Engineer: How does a nanobody hold on to a site where acidic side chains, which are comfortable in water, sit among small hydrophobic patches? The target is an HTH arsR-type domain-containing protein from Gemmatimonadota.

Target sequence: MPNTHLVRAIEPAALARAADIIKLLGHAERLKIVEVLENNAATVTEIQDALDLPQAIVSQHLAKMRGCDIVAARRDGNHVYYRIVEPKVHHILNCIRHCDT

Starting nanobody: QVQLQESGGGLVQAGGSLRLSCAASEHTDSLNVLGWFRQAPGKEREFVAAIRTKSDKTYYADSVKGRFTISRDNAKRTQYLQMSSLKPEDTAVYYCAATALYVARFLAELFQYWGQGTQVTVSS

Backbone model:
Amino acid sequence: MPNTHLVRAIEPAALARAADIIKLLGHAERLKIVEVLENNAATVTEIQDALDLPQAIVSQHLAKMRGCDIVAARRDGNHVYYRIVEPKVHHILNCIRHCDT
Amino acid sequence: QVQLQESGGGLVQAGGSLRLSCAASEHTDSLNVLGWFRQAPGKEREFVAAIRTKSDKTYYADSVKGRFTISRDNAKRTQYLQMSSLKPEDTAVYYCAATALYVARFLAELFQYWGQGTQVTVSS
């Protein structure tokens, strides 16, 4: 007789990391910032402009996401560009896009 | 499910003016960017102008700055491209476009909805 099919256990380090990512992305404005960055790296000004948010708000969100290694900053000339560096972020957004409920 | 329909294209002499219109088939509250692109024969589709629906900020390709103006009328679900000081190099098929994505840059692949295009021909 076949036994019951068991799901694989999540490794403790992976569980801790996933919890941090989920906690940080539990904010509508941070999800919108990640959507902007998913298509192109962008400066604070470009993110402000796309979302119609104050600079201080965008900078605070980016600082939190950078502190969690969700995004990274890179200087290119006189501008600082942010990009997503955590691959799980793309999977989370894709899930949200395809959720029928 | 938004359908876009352009009008107002045609033949105009250099230095002339033309106004393009683009009507949306249904309510567009979820759209974040409305825009215009153009494609000349043998060239890739290029960005012309955009307006952000939440802030009403406008953006233009360098080649059209100071000559073209994008605007919209929310009540009529219509966007406009007023073209002035037209040049032969403005000759192209002009496309109305829109997207519900939050975007930093106005790349054609980021626009979800497109009109069929309207021909603008500028004679010298």
């Amino acid at each position: 007789m076949p036994n019951t099919h068991l799901v694989r256990a999540i490794e403790p380090a992976a569980l801790a990391r996933a919890a941090d990512i989920i906690k940080l992305l539990g904010h509508a404005e941070r999800l919108k910032i990640v959507e902007v960055l998913e298509n192109n790296a962008a400066t604070v000004t470009e993110i402000q402009d796309a979302l119609d948010l104050p600079q201080a708000i965008v900078s605070q969100h980016l600082a939190k996401m950078r502190g969690c290694d969700i995004v990274a900053a890179r200087r290119d000339g006189n501008h600082v560009y942010y990009r997503i560096v955590e691959p799980k972020v793309h999977h989370i957004l894709n899930c949200i896009r395809h959720c029928d409920t | 499910q938004v359908q876009l329909q352009e009008s107002g294209g045609g033949l105009v002499q250099a230095g002339g003016s033309l106004r393009l219109s683009c009507a949306a088939s249904e309510h567009t509250d979820s759209l974040n960017v409305l825009g215009w692109f153009r494609q000349a024969p043998g060239k890739e589709r290029e960005f012309v102008a955009a307006i952000r629906t939440k802030s009403d900020k406008t953006y233009y390709a360098d080649s059209v700055k100071g000559r073209f103006t994008i605007s919209r009328d929310n009540a009529k679900r219509t966007q406009y491209l007023q073209m002035s000081s037209l040049k032969p190099e403005d000759t192209a098929v002009y496309y109305c476009a829109a997207t519900a994505l939050y975007v930093a840059r106005f790349l054609a692949e980021l626009f979800q909805y497109w009109g069929q295009g309207t021909q603008v021909t500028v004679s010298s």

Analyst: It has to replace the water it displaces with suitable polar partners while fitting the nonpolar surface. All structures and outcomes here come from computer prediction, without experimental confirmation. Numbering is sequential along each chain, with no antibody scheme.

The target offers helical residues, including K32, E35, E46, D49, A50 and L51, and a loop spanning N39 to A42. The binder's CDR2 surrounds target D49 with R52, K57 and Y59. In CDR3, Y102 lies against target K32, E35 and L51, R105 pairs with target E46, and L110 rests on target N39. Each mutant is compared with the working design, the best so far, initially this starting nanobody.

Engineer: What would you expect from K57→L/A104→M?

Analyst: Expect much weaker binding, with no reliable predicted pose. Leucine cannot make K57's salt bridge to target D49, and methionine may crowd the spot where A104 grazes target V36, A42, E46 and A50. Either could be responsible.

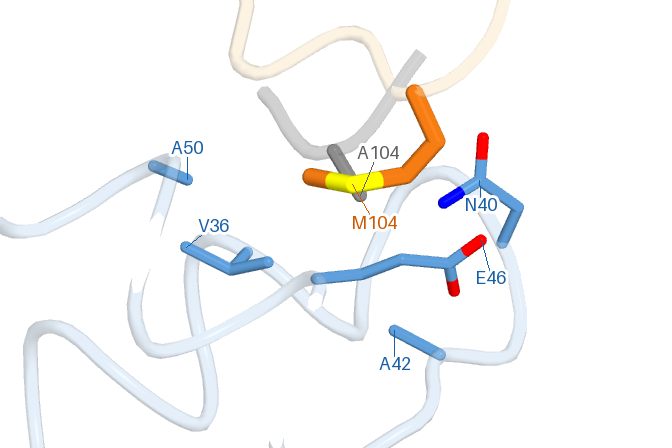
A104→M near target V36, A42, E46 and A50, with the old side chain gray, the new one orange and target residues blue. Throughout, dashed lines are the polar contacts of just the one model drawn; the discussion ignores those that don't recur across predictions.

Engineer: Does V103→T/L110→F weaken or strengthen the grip?

Analyst: It weakens the predicted grip. Threonine skims target N39 and A50 as valine does, while phenylalanine keeps the packing on N39 and adds N40. These contacts don't explain the loss.

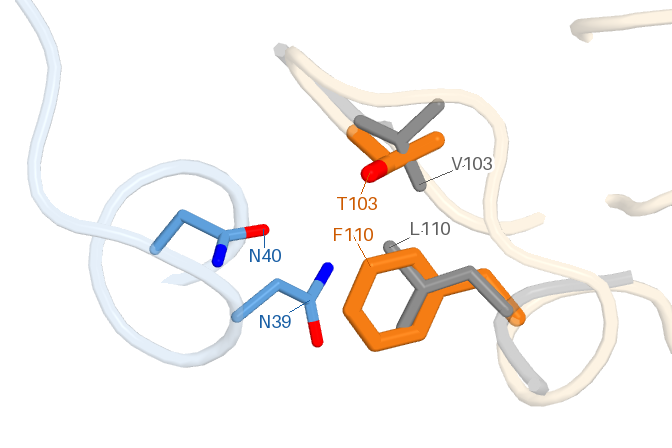
V103→T/L110→F with target N39 and N40.

Engineer: With A100→S/Q112→E, would binding suffer?

Analyst: Yes, predicted binding suffers badly, and no convincing pose emerges. A100 only brushes target E35, and Q112 has no consistent contact. The mutations might disturb CDR3's shape, or the added negative charge might suit this acidic site poorly.

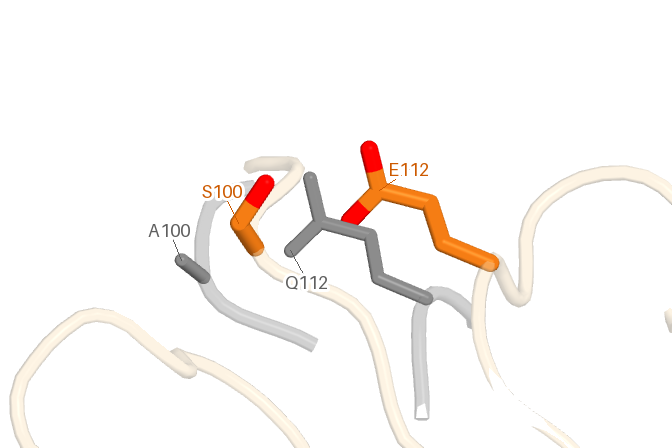
A100→S/Q112→E, with no target residue close enough to draw.

Engineer: What's the likely effect of K57→R/Y102→W?

Analyst: Likely no real change in predicted binding. Arginine preserves the salt bridge to target D49. Tryptophan keeps the packing on target K32, E35 and L51 and the backbone hydrogen bond to E35, and also reaches A50. The larger ring fits without evident benefit, so the working design stays.

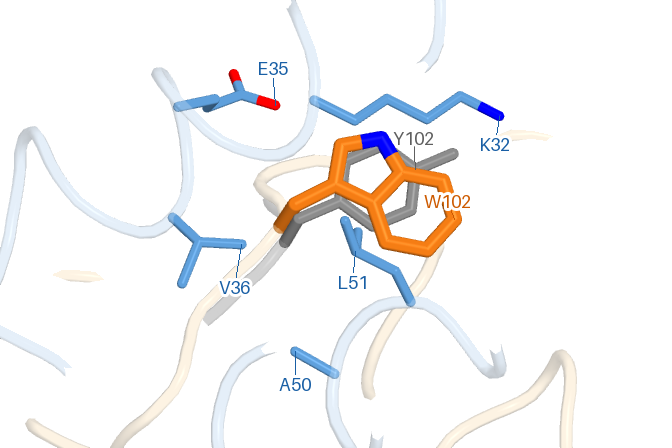
Y102→W among target K32, E35, V36, A50 and L51.

Engineer: What should I expect from V103→I/A104→M?

Analyst: Expect weaker binding. Isoleucine only grazes target N40, while methionine presses against N40, A42 and E46, and the pose shifts. Binder S55 and K57 settle against target D49, but K57 loses its salt bridge, and Y102 loses its packing on target K32 and backbone bond to E35. The added bulk may displace CDR3.

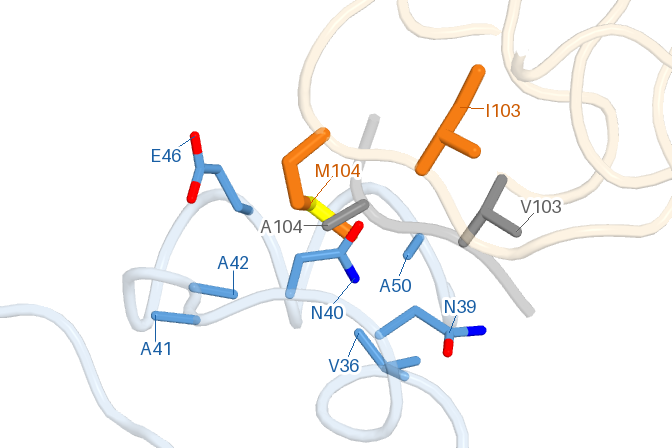
V103→I/A104→M beside target N39, N40, A42 and E46.

Engineer: Is the grip tighter or looser with R52→M/S55→Y?

Analyst: Far looser in the prediction, which finds no dependable pose. Binder R52 packs on target D49 and A50, forming a salt bridge to D49 and a hydrogen bond to its backbone. Methionine offers neither polar link, and tyrosine adds bulk where S55 skims target D52. Their effects can't be separated.

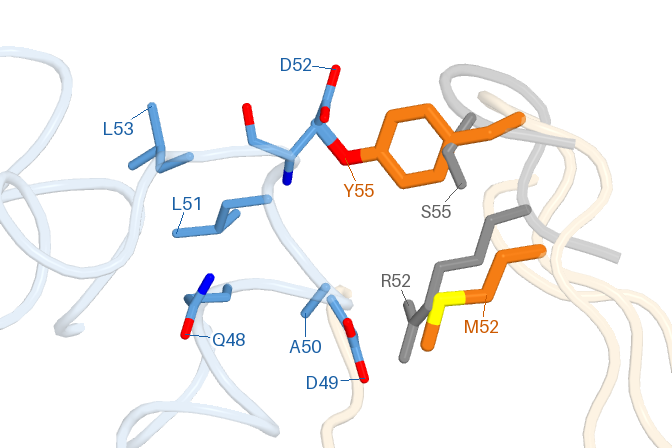
R52→M/S55→Y near target D49, A50, L51 and D52.

Engineer: Would K57→R/Y59→R hurt binding?

Analyst: No, it is predicted to hold steady. R57 keeps the salt bridge to target D49, and R59 replaces tyrosine's hydrogen bond and packing with another. That carboxylate seems to accept either partner, with no gain from extra positive charge. The working design is unchanged.

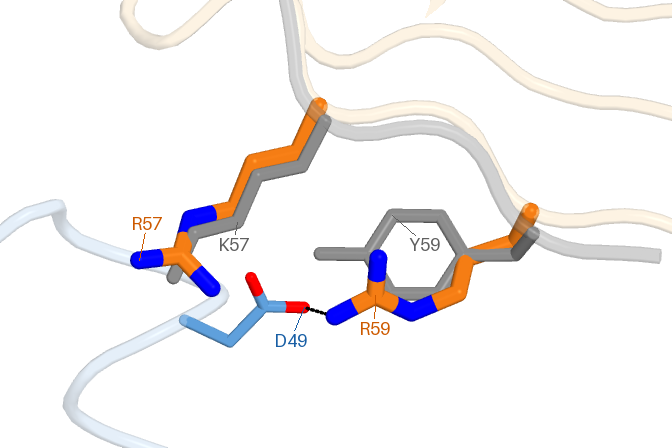
K57→R/Y59→R around target D49.

Engineer: What's the likely result of S55→G/Y102→W?

Analyst: Likely a large loss in binding, with no trustworthy modelled pose. Tryptophan is tolerated alongside K57→R, so suspicion falls on glycine. Although S55 hardly touches target D52, removing its side chain could loosen CDR2.

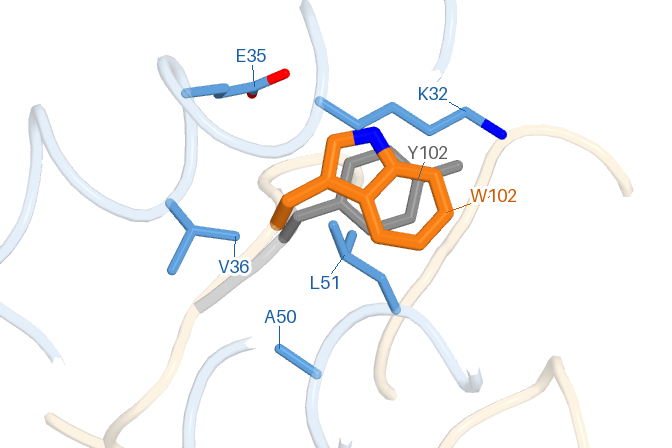
Y102→W with target K32, E35, V36, A50 and L51.

Engineer: What would you expect with Y102→F/L110→P?

Analyst: Expect much weaker binding. Phenylalanine keeps target K32 and L51 but loses E35, and its backbone bonds to N39 instead. Proline retains little of leucine's contact with N39. Its constrained backbone may reshape CDR3, though this pair doesn't isolate that effect.

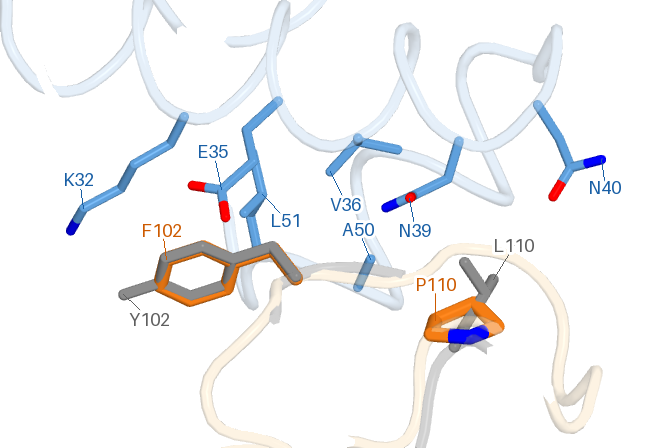
Y102→F/L110→P with target K32, E35, N39 and L51.

Engineer: Does V103→L/L110→Y strengthen or weaken the hold?

Analyst: It weakens the modelled hold. L103 remains at the fringe of target N39 and A50. Y110 packs on N39 and adds a hydrogen bond to its backbone. The contacts leave the decline unexplained, but an extra bond evidently doesn't guarantee a gain.

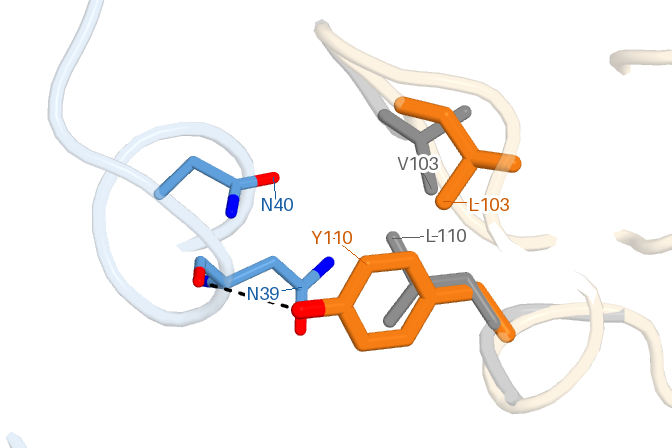
V103→L/L110→Y beside target N39 and N40.

Engineer: If R105→I/L110→S were made, would binding suffer?

Analyst: Yes, severely, according to the prediction, and the pose is uncertain. R105 lies along target N40, hydrogen-bonds to the A41 backbone and forms a salt bridge with E46. Isoleucine can supply neither polar interaction, and serine offers less surface to N39. Together they probably remove CDR3's hold on that loop.

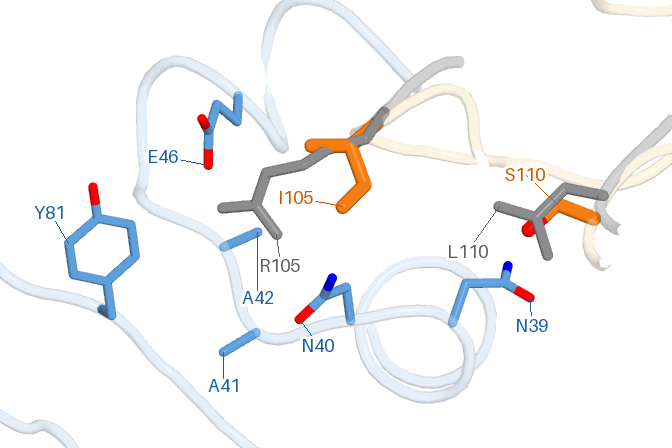
R105→I/L110→S near target N39, N40, A41 and E46.

Engineer: What's the likely effect of Y102→N/L110→F?

Analyst: Likely a large drop in predicted binding. Asparagine hydrogen-bonds to target E35 and still touches L51, but packing on K32 and E35 disappears and its backbone bond moves to N39. F110 stays on N39. Binder K54 also ends up near target K32, a like charge. A small amide may be a poor substitute for a ring here.

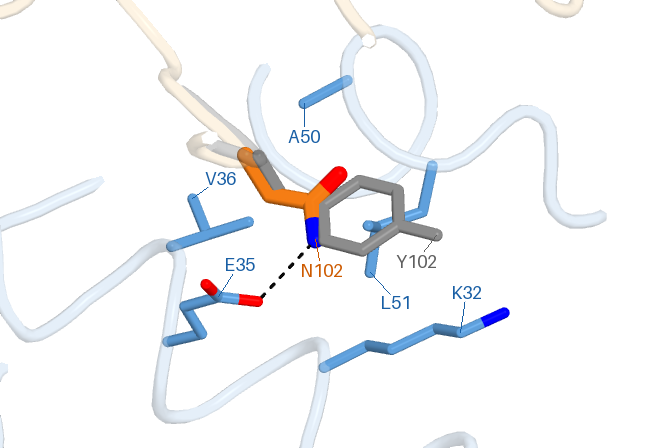
Y102→N among target K32, E35 and L51.

Engineer: What do you expect from K57→R/R105→L?

Analyst: Expect weaker binding. R57 keeps the salt bridge and packs on target D49. Leucine retains the contact with target N40 but forfeits the A41 hydrogen bond and E46 salt bridge. Since K57→R appears in two neutral mutants, losing R105's charged tip is the likelier cause.

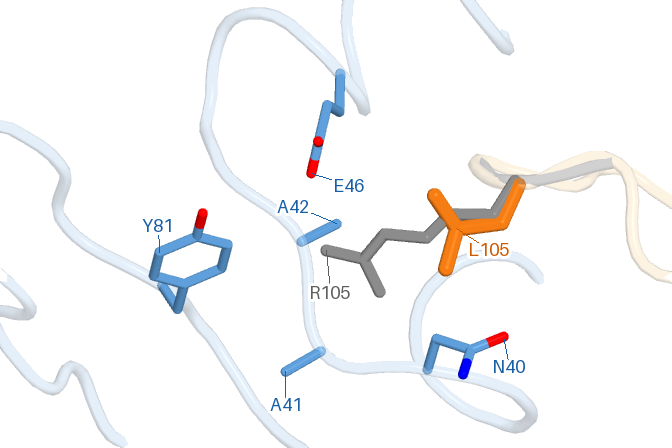
R105→L with target N40, A41 and E46.

Engineer: Does R52→N/Y102→M loosen or tighten the grip?

Analyst: It greatly loosens the predicted grip, leaving no credible pose. Asparagine is uncharged and shorter than the arginine covering target D49 and A50. Methionine replaces the flat ring on target K32, E35 and L51 with a flexible chain. Both patches may lose support.

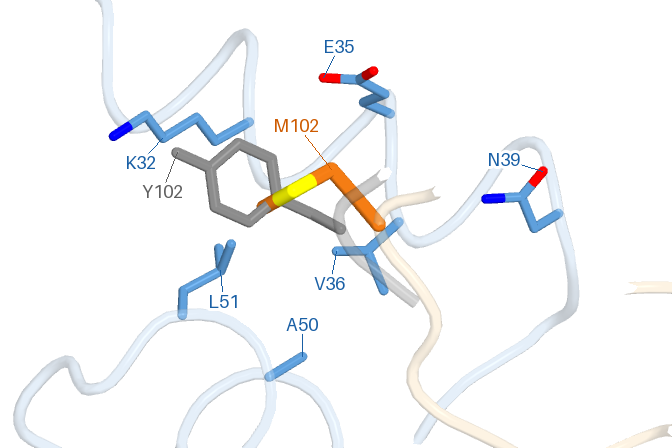
Y102→M near target K32, E35, A50 and L51.

Engineer: Would binding suffer with R52→Y/Y102→F?

Analyst: No, predicted binding improves, and this becomes the working design. Binder Y52 packs on target D49 and A50 without arginine's polar links. K57 also trades its salt bridge for packing on D49, while S55 packs there and hydrogen-bonds to the D49 backbone. F102 preserves tyrosine's contacts, so the hydroxyl looks dispensable. A closer CDR2 fit may outweigh two lost salt bridges, though neither mutation is tested alone.

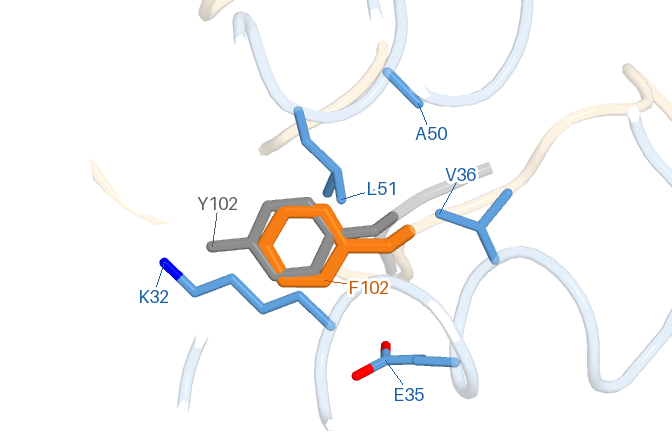
Y102→F against target K32, E35 and L51.

Engineer: From that working design, what's the likely effect of Y52→R/V103→L?

Analyst: Likely a large loss in predicted binding. R52 regains its hydrogen bond to the target's D49 backbone, and K57 its salt bridge. However, S55 loses its hold on D49, and F102 its backbone bond to target E35. L103 grazes target N39 and A50 instead of V36 and A50. This fits a benefit from tyrosine, but V103→L also appears in an earlier weaker mutant and may share responsibility.

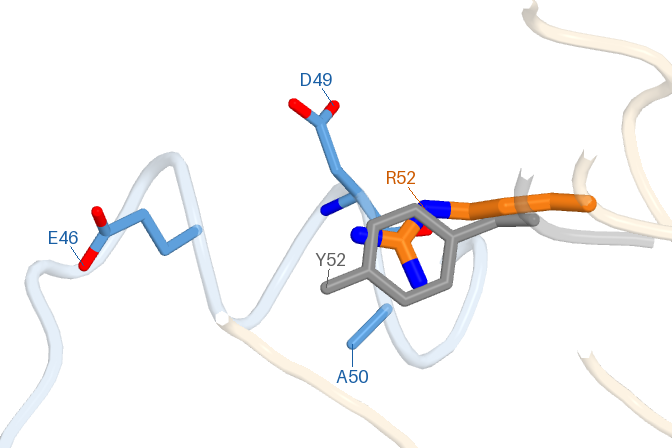
Y52→R beside target E46, D49 and A50.

Engineer: What would you expect from L101→Y/A104→Y?

Analyst: Expect far weaker binding, with no reliable computed pose. L101 only skims target E35, and A104 sits just off V36, A42 and E46. Tyrosine may be too large at 104, consistent with both methionine mutants, although each includes a second mutation.

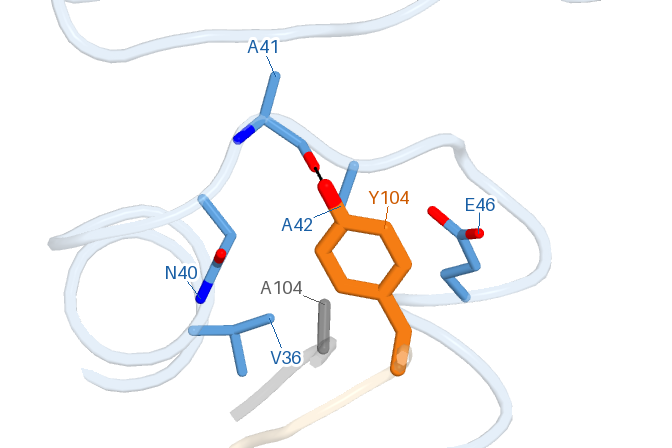
A104→Y near target V36, A42 and E46.

Engineer: Does K54→G/L101→K weaken or strengthen the grip?

Analyst: It strengthens the predicted grip, so both mutations join the working design. G54 loses lysine's faint contact with target L51 and still brushes D52. K101 grazes target E35 as leucine does, without a salt bridge. The contacts don't explain the gain. Glycine might ease the CDR2 turn, or lysine might add longer-range attraction to E35.

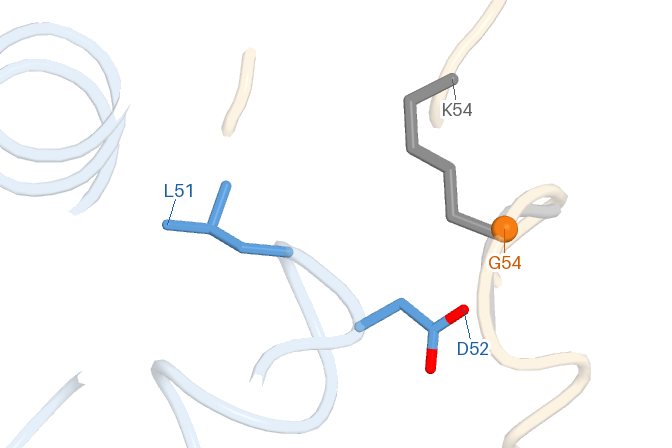
K54→G beside target L51 and D52.

Engineer: Which design is best overall?

Analyst: The one carrying R52→Y/K54→G/L101→K/Y102→F. It is predicted to bind better than the start, with moderate confidence in its interface.

Final nanobody: QVQLQESGGGLVQAGGSLRLSCAASEHTDSLNVLGWFRQAPGKEREFVAAIYTGSDKTYYADSVKGRFTISRDNAKRTQYLQMSSLKPEDTAVYYCAATAKFVARFLAELFQYWGQGTQVTVSS

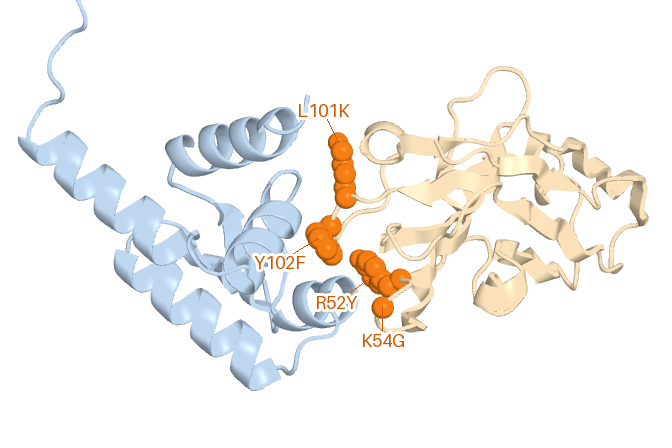
The final complex, with the target pale blue, the binder pale orange and side chains that differ from the start as orange spheres.

Engineer: What does this target want from a binder?

Analyst: The predictions favor a close CDR2 fit around target D49. Binder Y52 covers D49 and A50, S55 bonds to the D49 backbone, K57 packs alongside, and Y59 donates a hydrogen bond. Salt bridges there appear optional.

In CDR3, they favor an aromatic ring at 102 against target K32, E35 and L51, with the binder's backbone bonding to E35 and V36. Arginine at 105 ties together target N40, A41 and E46, and leucine at 110 covers N39. Glycine at 54 and lysine at 101 are favored as a pair.

They argue against enlarging A104, stripping R105 of its charge, putting nonaromatic residues at 102, or replacing S55, V103 or L110 with the alternatives seen here. Because every mutant pairs two mutations, these preferences for single positions remain inferences.